# Side-chain replacements in a nanobody designed against a Gemmiger LytR/AlgR family response regulator

Target transcription factor sequence: MQRLILYTPLADESRRLQQAVRSRMAAAGDEELQYLSFADAEAAAREIQTNGATLIGWDVSTEAARRALLPARAVCRSAFLLAIAERDTSPLLFLTPGIGPDSLVLRPVEKGEAERAAAEMAAELFRQAADDRRSFVIHSREGNRTVLYSSIYYFEARGRKIYLRLENQEIGFAGTLEQLETRLPPNFRRTHRSFVVNTDKIDRVLLTENTVVLWNGLSVPLSRSYKKEIKELPYG

Starting nanobody, numbered sequentially: EVQLVESGGGLVQAGGSLRLSCVASGIKYSSKMMAWYRQPPGNERDWVATIISGKTFYADSVKGRFTVSRDNAKNTLYLQMNSLEPEDTATYYCWDKANQIWGQGTLVTVSS

Folding the sequences together gives this model.
Amino acid sequence: MQRLILYTPLADESRRLQQAVRSRMAAAGDEELQYLSFADAEAAAREIQTNGATLIGWDVSTEAARRALLPARAVCRSAFLLAIAERDTSPLLFLTPGIGPDSLVLRPVEKGEAERAAAEMAAELFRQAADDRRSFVIHSREGNRTVLYSSIYYFEARGRKIYLRLENQEIGFAGTLEQLETRLPPNFRRTHRSFVVNTDKIDRVLLTENTVVLWNGLSVPLSRSYKKEIKELPYG
Amino acid sequence: EVQLVESGGGLVQAGGSLRLSCVASGIKYSSKMMAWYRQPPGNERDWVATIISGKTFYADSVKGRFTVSRDNAKNTLYLQMNSLEPEDTATYYCWDKANQIWGQGTLVTVSS
Repeated sequence: MQRLILYTPLADESRRLQQAVRSRMAAAGDEELQYLSFADAEAAAREIQTNGATLIGWDVSTEAARRALLPARAVCRSAFLLAIAERDTSPLLFLTPGIGPDSLVLRPVEKGEAERAAAEMAAELFRQAADDRRSFVIHSREGNRTVLYSSIYYFEARGRKIYLRLENQEIGFAGTLEQLETRLPPNFRRTHRSFVVNTDKIDRVLLTENTVVLWNGLSVPLSRSYKKEIKELPYG
Repeated sequence: EVQLVESGGGLVQAGGSLRLSCVASGIKYSSKMMAWYRQPPGNERDWVATIISGKTFYADSVKGRFTVSRDNAKNTLYLQMNSLEPEDTATYYCWDKANQIWGQGTLVTVSS
């Protein structure tokens, strides 16, 4: 669930910003967004530290507010941050690595500024959703590793592991090809009991040699039970 | 993939002007925040100017002399530097927050 955490002590400001984002979300598509607004900076920071955030709006005008943000920002560096500042707030106080704002509104936050900031936040939300759809995520004890589908040549099963092949490396993870196939985009097709290939990477199919040749010169096996499906794919 | 390339540096006499450019290529997403930094010889990298959401901010040492601007259609960030002083001698770097990348830098030398 995508989440907007908004901290400002001003109720009218909170309402205006939230409504502007809601209007952009309603006009633009199907992405769901959970809205959480706070008048208390420490409560907002605890929420971010506990449940994370996709988008953050934060009044950076006071030292106490900036200080409350830092530990939350440290665990949520990839979140898009809209800074809300007074016109006379020194930029050295909030244009810092610890805060790292992506966008800014200066008070008074009037309708036009709220709408511009909302457009920026909505665009970021849709960008992240598009990136998620274009990427395969590998889960491990060391954390998640993300790989674009367009960079993957094939998946190979070896024992109880699957090996994802990139141009110059392989990444191993636990799983089976049967489980994997339910997650993959339709351009990934099975060629063999041990291989699922990115059909966008196929250079040619050598039917008499039971082989699929990929654009980078790699080859994968093609078993009899998969020949009909692979032969009928549109590729050169 | 994403790359920032600075240009426009060179040797200039005190009191002169230069215009630096930072051209972004392979940009995946348009950034709302970009900045200029500089690293004087033998020193740390210092903040110079930021453009964020169309608003501009400057370090005190360059305020009134330098102007940051951006052409979004060309994905190019500019730094107009006027009334240059020997203390402005540095390698100038641009920074893109959304893509979290630095450029390679362009050297500006201001002579007496």

All structures and binding changes were computed, not measured in the laboratory.

## 1. Tyr29Gln + Ser53Thr + Lys97Ile

In the starting binder, the first parent sequence, Tyr29 (CDR1) touched target Arg127, Asp131 and Arg134. Ser53 (CDR2) hydrogen-bonded to target Ser103, Leu104, Arg116 and Glu120, and Lys97 (CDR3) formed a salt bridge with target Asp102. The predicted outcome was a large loss of engagement. The binder shifted, Gln29 and Thr53 made no lasting contacts, and Ile97 lay against target Leu95 and Thr96. No single replacement could be blamed.

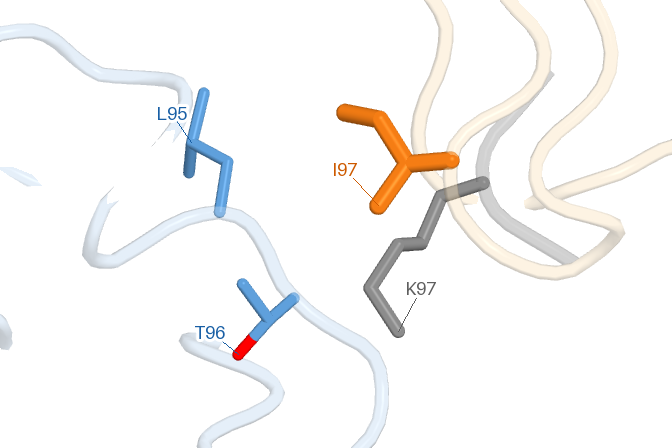
Lys97Ile near target Leu95 and Thr96, with the old binder overlaid on the new pose (old side chain gray, new orange, target blue). The close-ups each come from a single predicted structure, whose polar contacts are dashed; the text counts only contacts that most of the models share.

## 2. Thr50Asp

Binder Thr50 (CDR2) rested against target Leu95. According to the model, aspartate greatly decreased binding. No reliable complex emerged, probably because burying a charge beside leucine is costly.

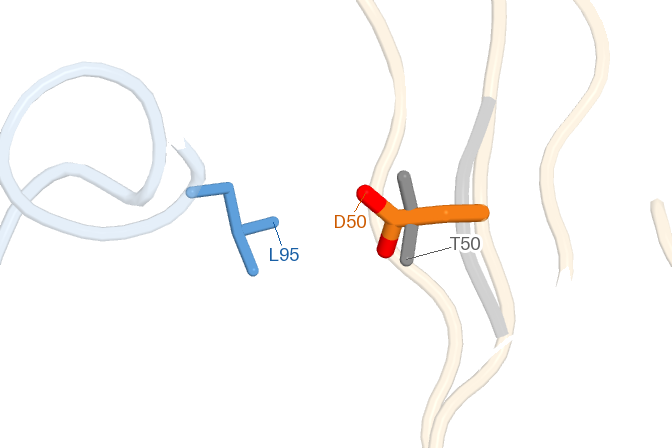
Thr50Asp overlaid on the earlier pose, beside target Leu95.

## 3. Lys97Arg

Binder Lys97 touched target Gly100 and paired with Asp102. Arginine yielded a binder predicted to grip more firmly, and this became the parent sequence. Arg97 kept the salt bridge and added hydrogen bonds to the target backbone at Arg77, Ala79 and Gly100. Its broad guanidinium group, rich in hydrogen-bond donors, apparently suited these loops despite the nearby positive charges of target Arg73 and Arg77.

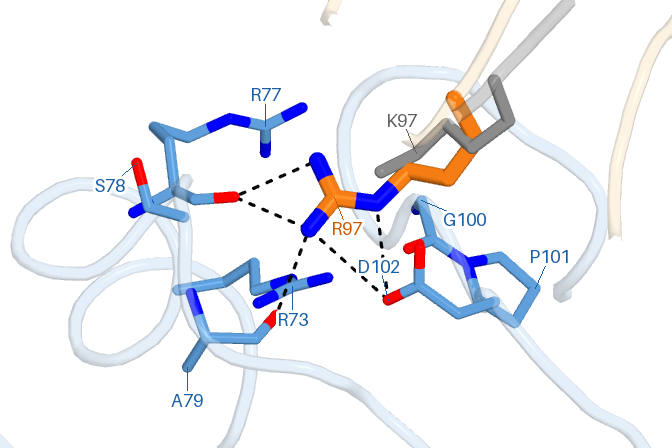
Lys97Arg with target Arg77, Ala79, Gly100 and Asp102.

## 4. Ile52Tyr

Binder Ile52 (CDR2) nestled against target Leu95 and the stretch from Pro101 to Leu104. Versus the parent sequence, the tyrosine variant was predicted to bind far more weakly. It could not be placed confidently, suggesting that the ring was too bulky.

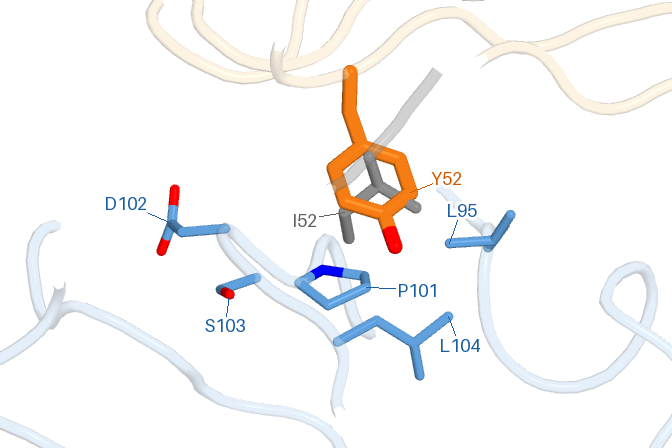
Ile52Tyr with target Leu95 and Pro101 to Leu104.

## 5. Lys55Arg

Binder Lys55 (CDR2) touched target Leu106 and formed a salt bridge with Glu113, near Arg116. Predicted engagement was essentially unchanged by arginine, and lysine was retained. Arg55 preserved the packing and salt bridge but approached target Arg87, so it seemed to offer nothing extra.

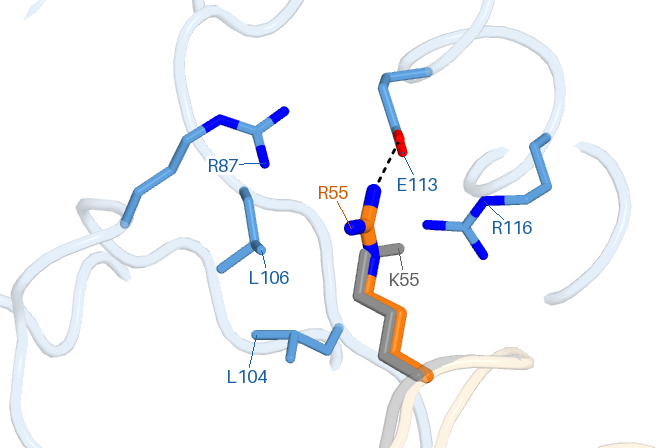
Lys55Arg with target Arg87, Leu106, Glu113 and Arg116.

## 6. Thr50Pro + Phe57Ala + Arg97His

Binder Thr50 touched target Leu95, Phe57 (CDR2) covered target Pro91, Leu95 and Leu104, and Arg97 paired with target Asp102. In the model, the replacements sharply decreased binding, leaving no dependable pose. Backbone strain from proline, lost aromatic packing or lost charge could each have contributed.

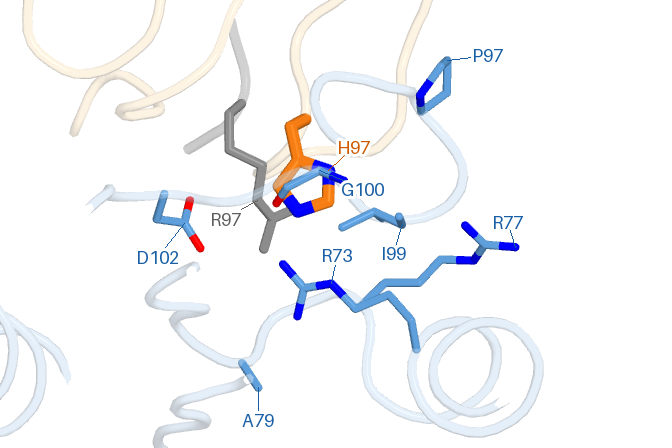
Arg97His with target Arg77, Ala79, Gly100 and Asp102.

## 7. Ile52Leu

Binder Ile52 contacted target Leu95 and Pro101 to Leu104. Leucine yielded a design expected to grip less firmly. Leu52 lost target Leu95, and neighbouring binder Ser53 lost its hydrogen bonds to target Leu104 and Arg116. Since the isomers share size and hydrophobicity, branching probably mattered.

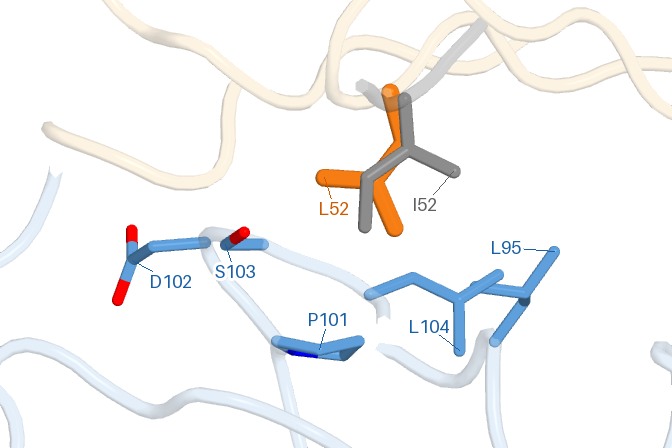
Ile52Leu with target Leu95 and Pro101 to Leu104.

## 8. Lys32Tyr + Ile52Trp + Arg97Tyr

Binder Lys32 (CDR1) only grazed target Asp102 and Glu120, while Ile52 and Arg97 were closely engaged around target Asp102. Against the parent sequence, this variant was modelled as much the weaker binder. No credible complex formed; the rings may have crowded the interface, but their effects were inseparable.

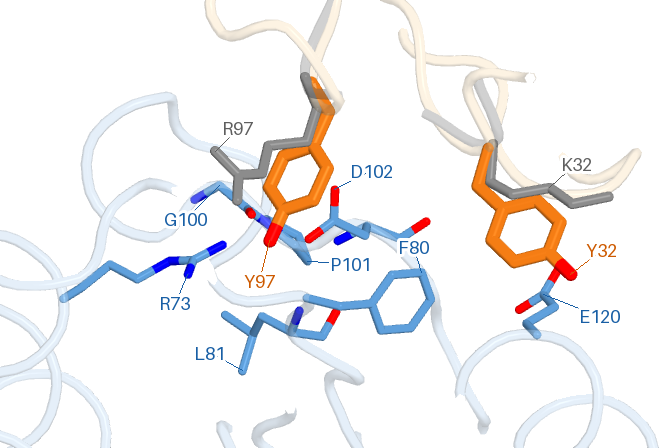
Arg97Tyr and Lys32Tyr overlaid on the earlier pose, near target Phe80, Asp102 and Glu120.

## 9. Lys32Leu

Binder Lys32 made only marginal contact with target Asp102 and Glu120. With leucine, the predicted outcome was improved engagement, and the replacement entered the parent sequence. Leu32 packed against target Phe80 and Glu120, and binder Ser53 hydrogen-bonded to Glu120. Nonpolar contact with the phenyl ring was probably worth more than a loosely engaged charge.

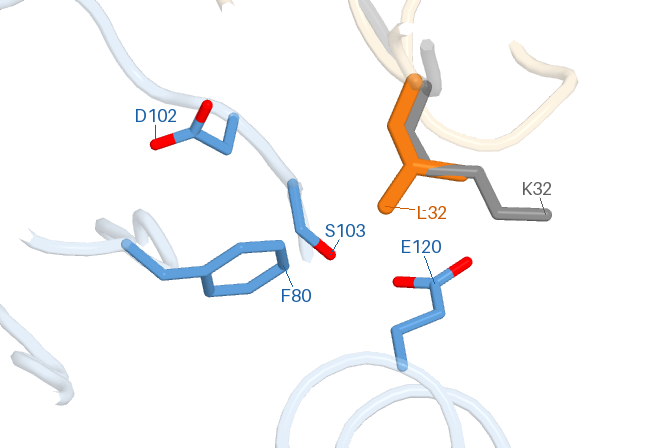
Lys32Leu with target Phe80, Asp102 and Glu120.

## 10. Ser53Arg

Binder Ser53 hydrogen-bonded to target Ser103, Glu120 and the Leu104 backbone. According to the model, arginine decreased binding. Arg53 formed salt bridges with target Glu113 and Glu120, but lost the Ser103 bond and pressed against target Arg116, while binder Lys55 lost its pairing with Glu113. Crowding and repulsion may have outweighed the new bridges.

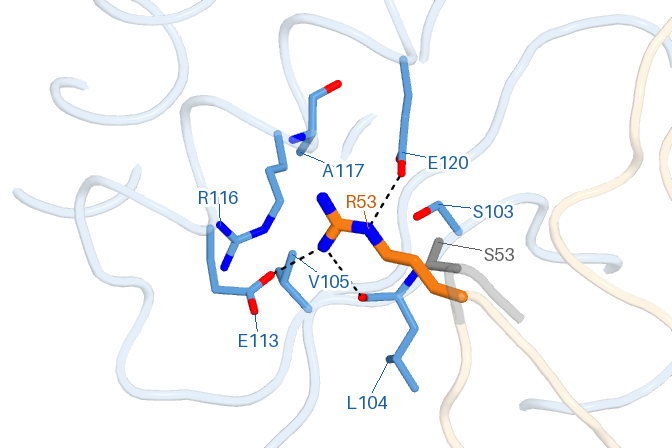
Ser53Arg with target Ser103, Glu113, Arg116 and Glu120.

## 11. Ile52Asn

Binder Ile52 occupied the site bordered by target Leu95, Pro101 and Leu104. Asparagine gave a binder predicted to grip far less firmly. Its placement was uncertain, and a polar amide was presumably a poor match for these nonpolar neighbours.

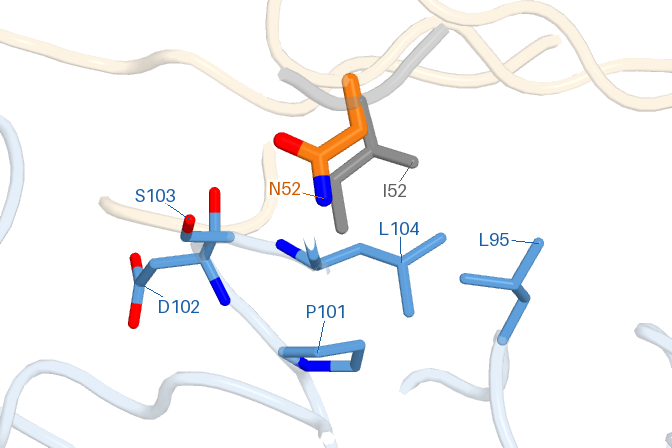
Ile52Asn overlaid on the earlier pose, with target Leu95 and Pro101 to Leu104.

## 12. Arg97Tyr

Binder Arg97 bonded to the target backbone at Arg77, Ala79 and Gly100 and paired with Asp102. Versus the parent sequence, the tyrosine variant was probably a much weaker binder. No trustworthy pose was found; a neutral phenol seemed unable to replace the charged network.

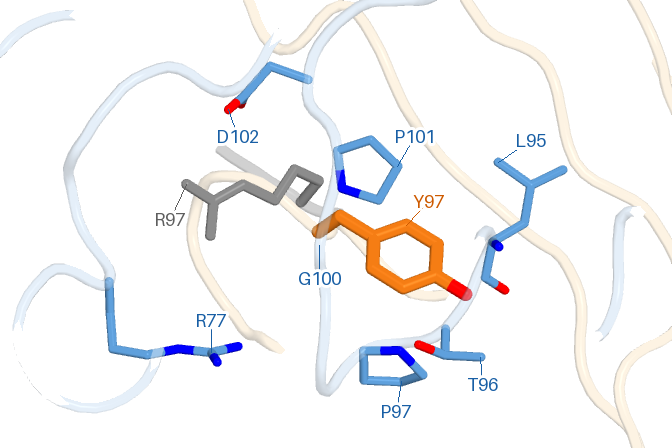
Arg97Tyr overlaid on the earlier pose, with target Arg77, Gly100 and Asp102.

## 13. Ile52Thr

Binder Ile52 lay against target Leu95 and Pro101 to Leu104. For threonine, the computed outcome was a large loss of engagement, with no well-defined complex. Threonine shares isoleucine's beta branch but is smaller and polar, so branching alone appeared insufficient.

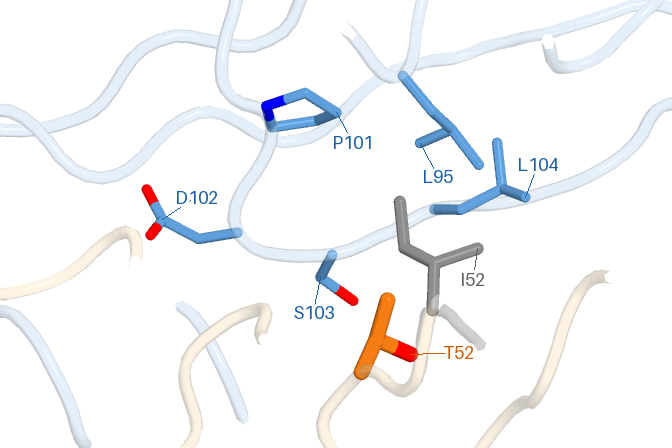
Ile52Thr with target Leu95 and Pro101 to Leu104.

## 14. Lys55Val

Binder Lys55 touched target Leu106 and paired with Glu113, close to Arg116. In the model, valine left binding about the same, and lysine again stayed. Val55 gave up the salt bridge but packed against target Leu104 and Leu106. Added packing and relief from Arg116 repulsion may have offset the loss.

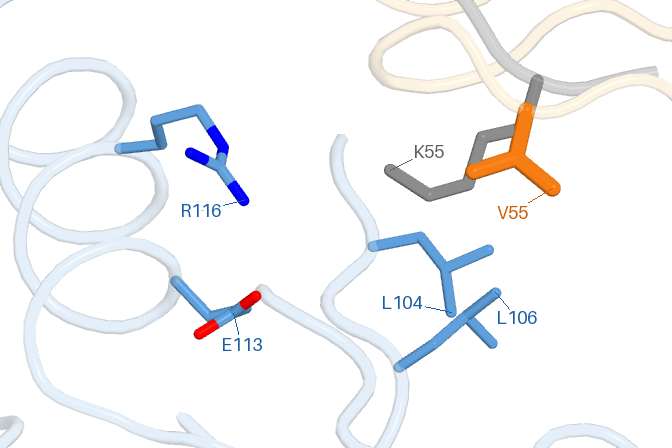
Lys55Val with target Leu104, Leu106, Glu113 and Arg116.

## 15. Tyr29Ile + Ile52Ala + Arg97Lys

Binder Tyr29 leaned on target Arg127, Ile52 touched target Leu95 and Pro101 to Leu104, and Arg97 engaged target Asp102 and nearby backbone. The replacements yielded a binder expected to grip much less firmly, without a reliable pose. Reverting to lysine and trimming Ile52 were both plausible causes, though neither was isolated here.

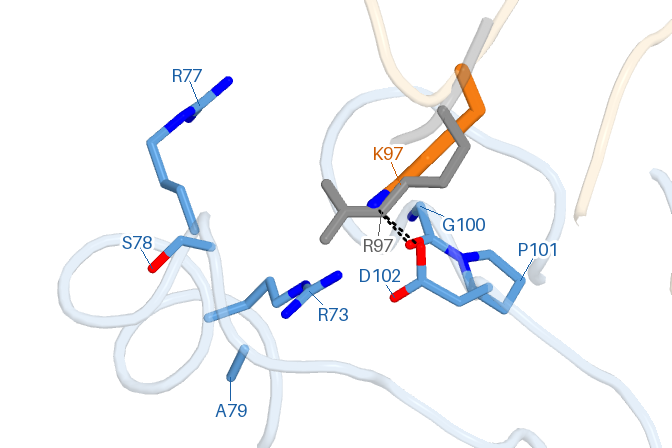
Arg97Lys with target Arg77, Ala79, Gly100 and Asp102.

## 16. Arg97Phe

Binder Arg97 held target Asp102 and the backbone of Arg77, Ala79 and Gly100. Relative to the parent sequence, the phenylalanine variant was predicted to be far weaker. It could not be positioned confidently, probably because a hydrocarbon ring offers these polar groups neither charge nor hydrogen-bond donors.

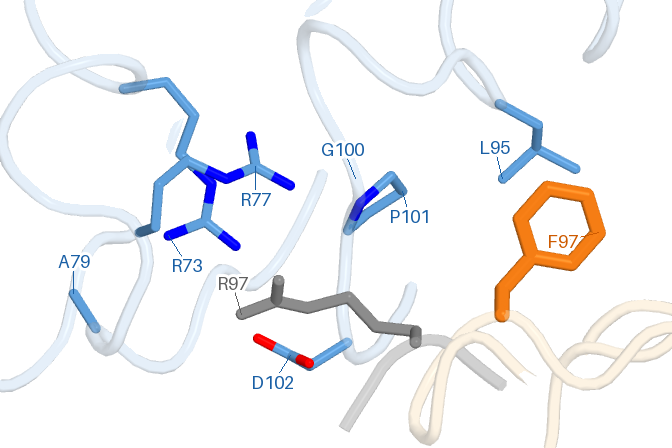
Arg97Phe with target Arg77, Ala79, Gly100 and Asp102.

## 17. Met33Asn + Ala98Arg + Gln100Glu

Binder Met33 (CDR1) touched target Asp102, which Ala98 (CDR3) only brushed, and binder Gln100 (CDR3) hydrogen-bonded to target Arg77. The predicted outcome was improved engagement, and the replacements were kept. Asn33 hydrogen-bonded to the target Pro101 backbone. Arg98 formed salt bridges with target Asp102 and Glu124 and bonded to the Ser78 backbone, while Glu100 paired with target Arg77. Binder Arg97 lost its bond to target Ala79. Better polar complementarity was the likely explanation, although no replacement could be credited individually.

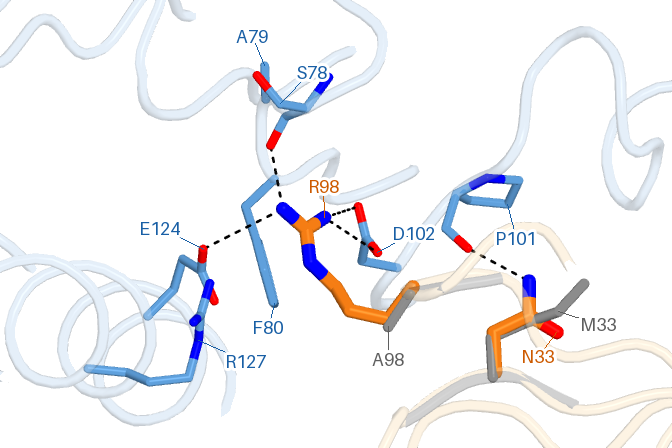
Ala98Arg and Met33Asn with target Ser78, Pro101, Asp102 and Glu124.

## Preferences of the target

The best design carried Lys32Leu + Met33Asn + Lys97Arg + Ala98Arg + Gln100Glu and was predicted to bind far better than the starting nanobody.

Final sequence: EVQLVESGGGLVQAGGSLRLSCVASGIKYSSLNMAWYRQPPGNERDWVATIISGKTFYADSVKGRFTVSRDNAKNTLYLQMNSLEPEDTATYYCWDRRNEIWGQGTLVTVSS

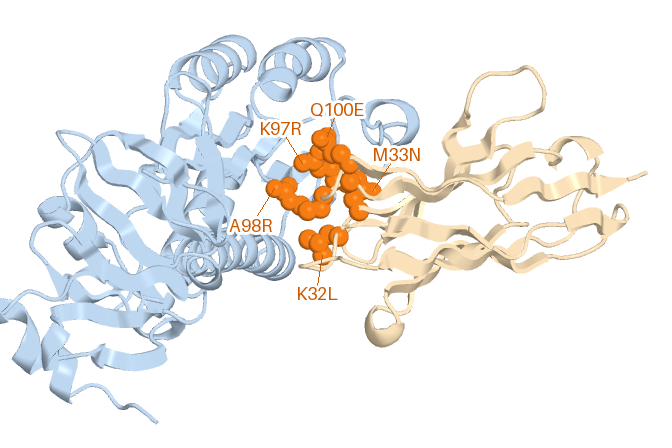
The final complex, with the target pale blue, the binder pale orange and the replaced side chains as orange spheres.

The predictions favored nonpolar cover for target Pro91, Leu92, Leu95 and Leu104, supplied by binder Trp47, Thr50, Ile52 and Phe57, together with leucine at binder position 32 against target Phe80. Around target Asp102, they favored arginine at binder position 97, which combined a salt bridge with backbone hydrogen bonds. Binder Asn33, Arg98 and Glu100 were favored as a set, matching target backbone groups and charges. Small, hydrogen-bonding serine suited binder position 53, whereas position 55 accepted lysine, arginine or valine.

On the binder, the predictions argued against aspartate at position 50, arginine at 53, aromatic rings at 97, and exchanging Ile52 for a bulkier, more polar or differently branched side chain.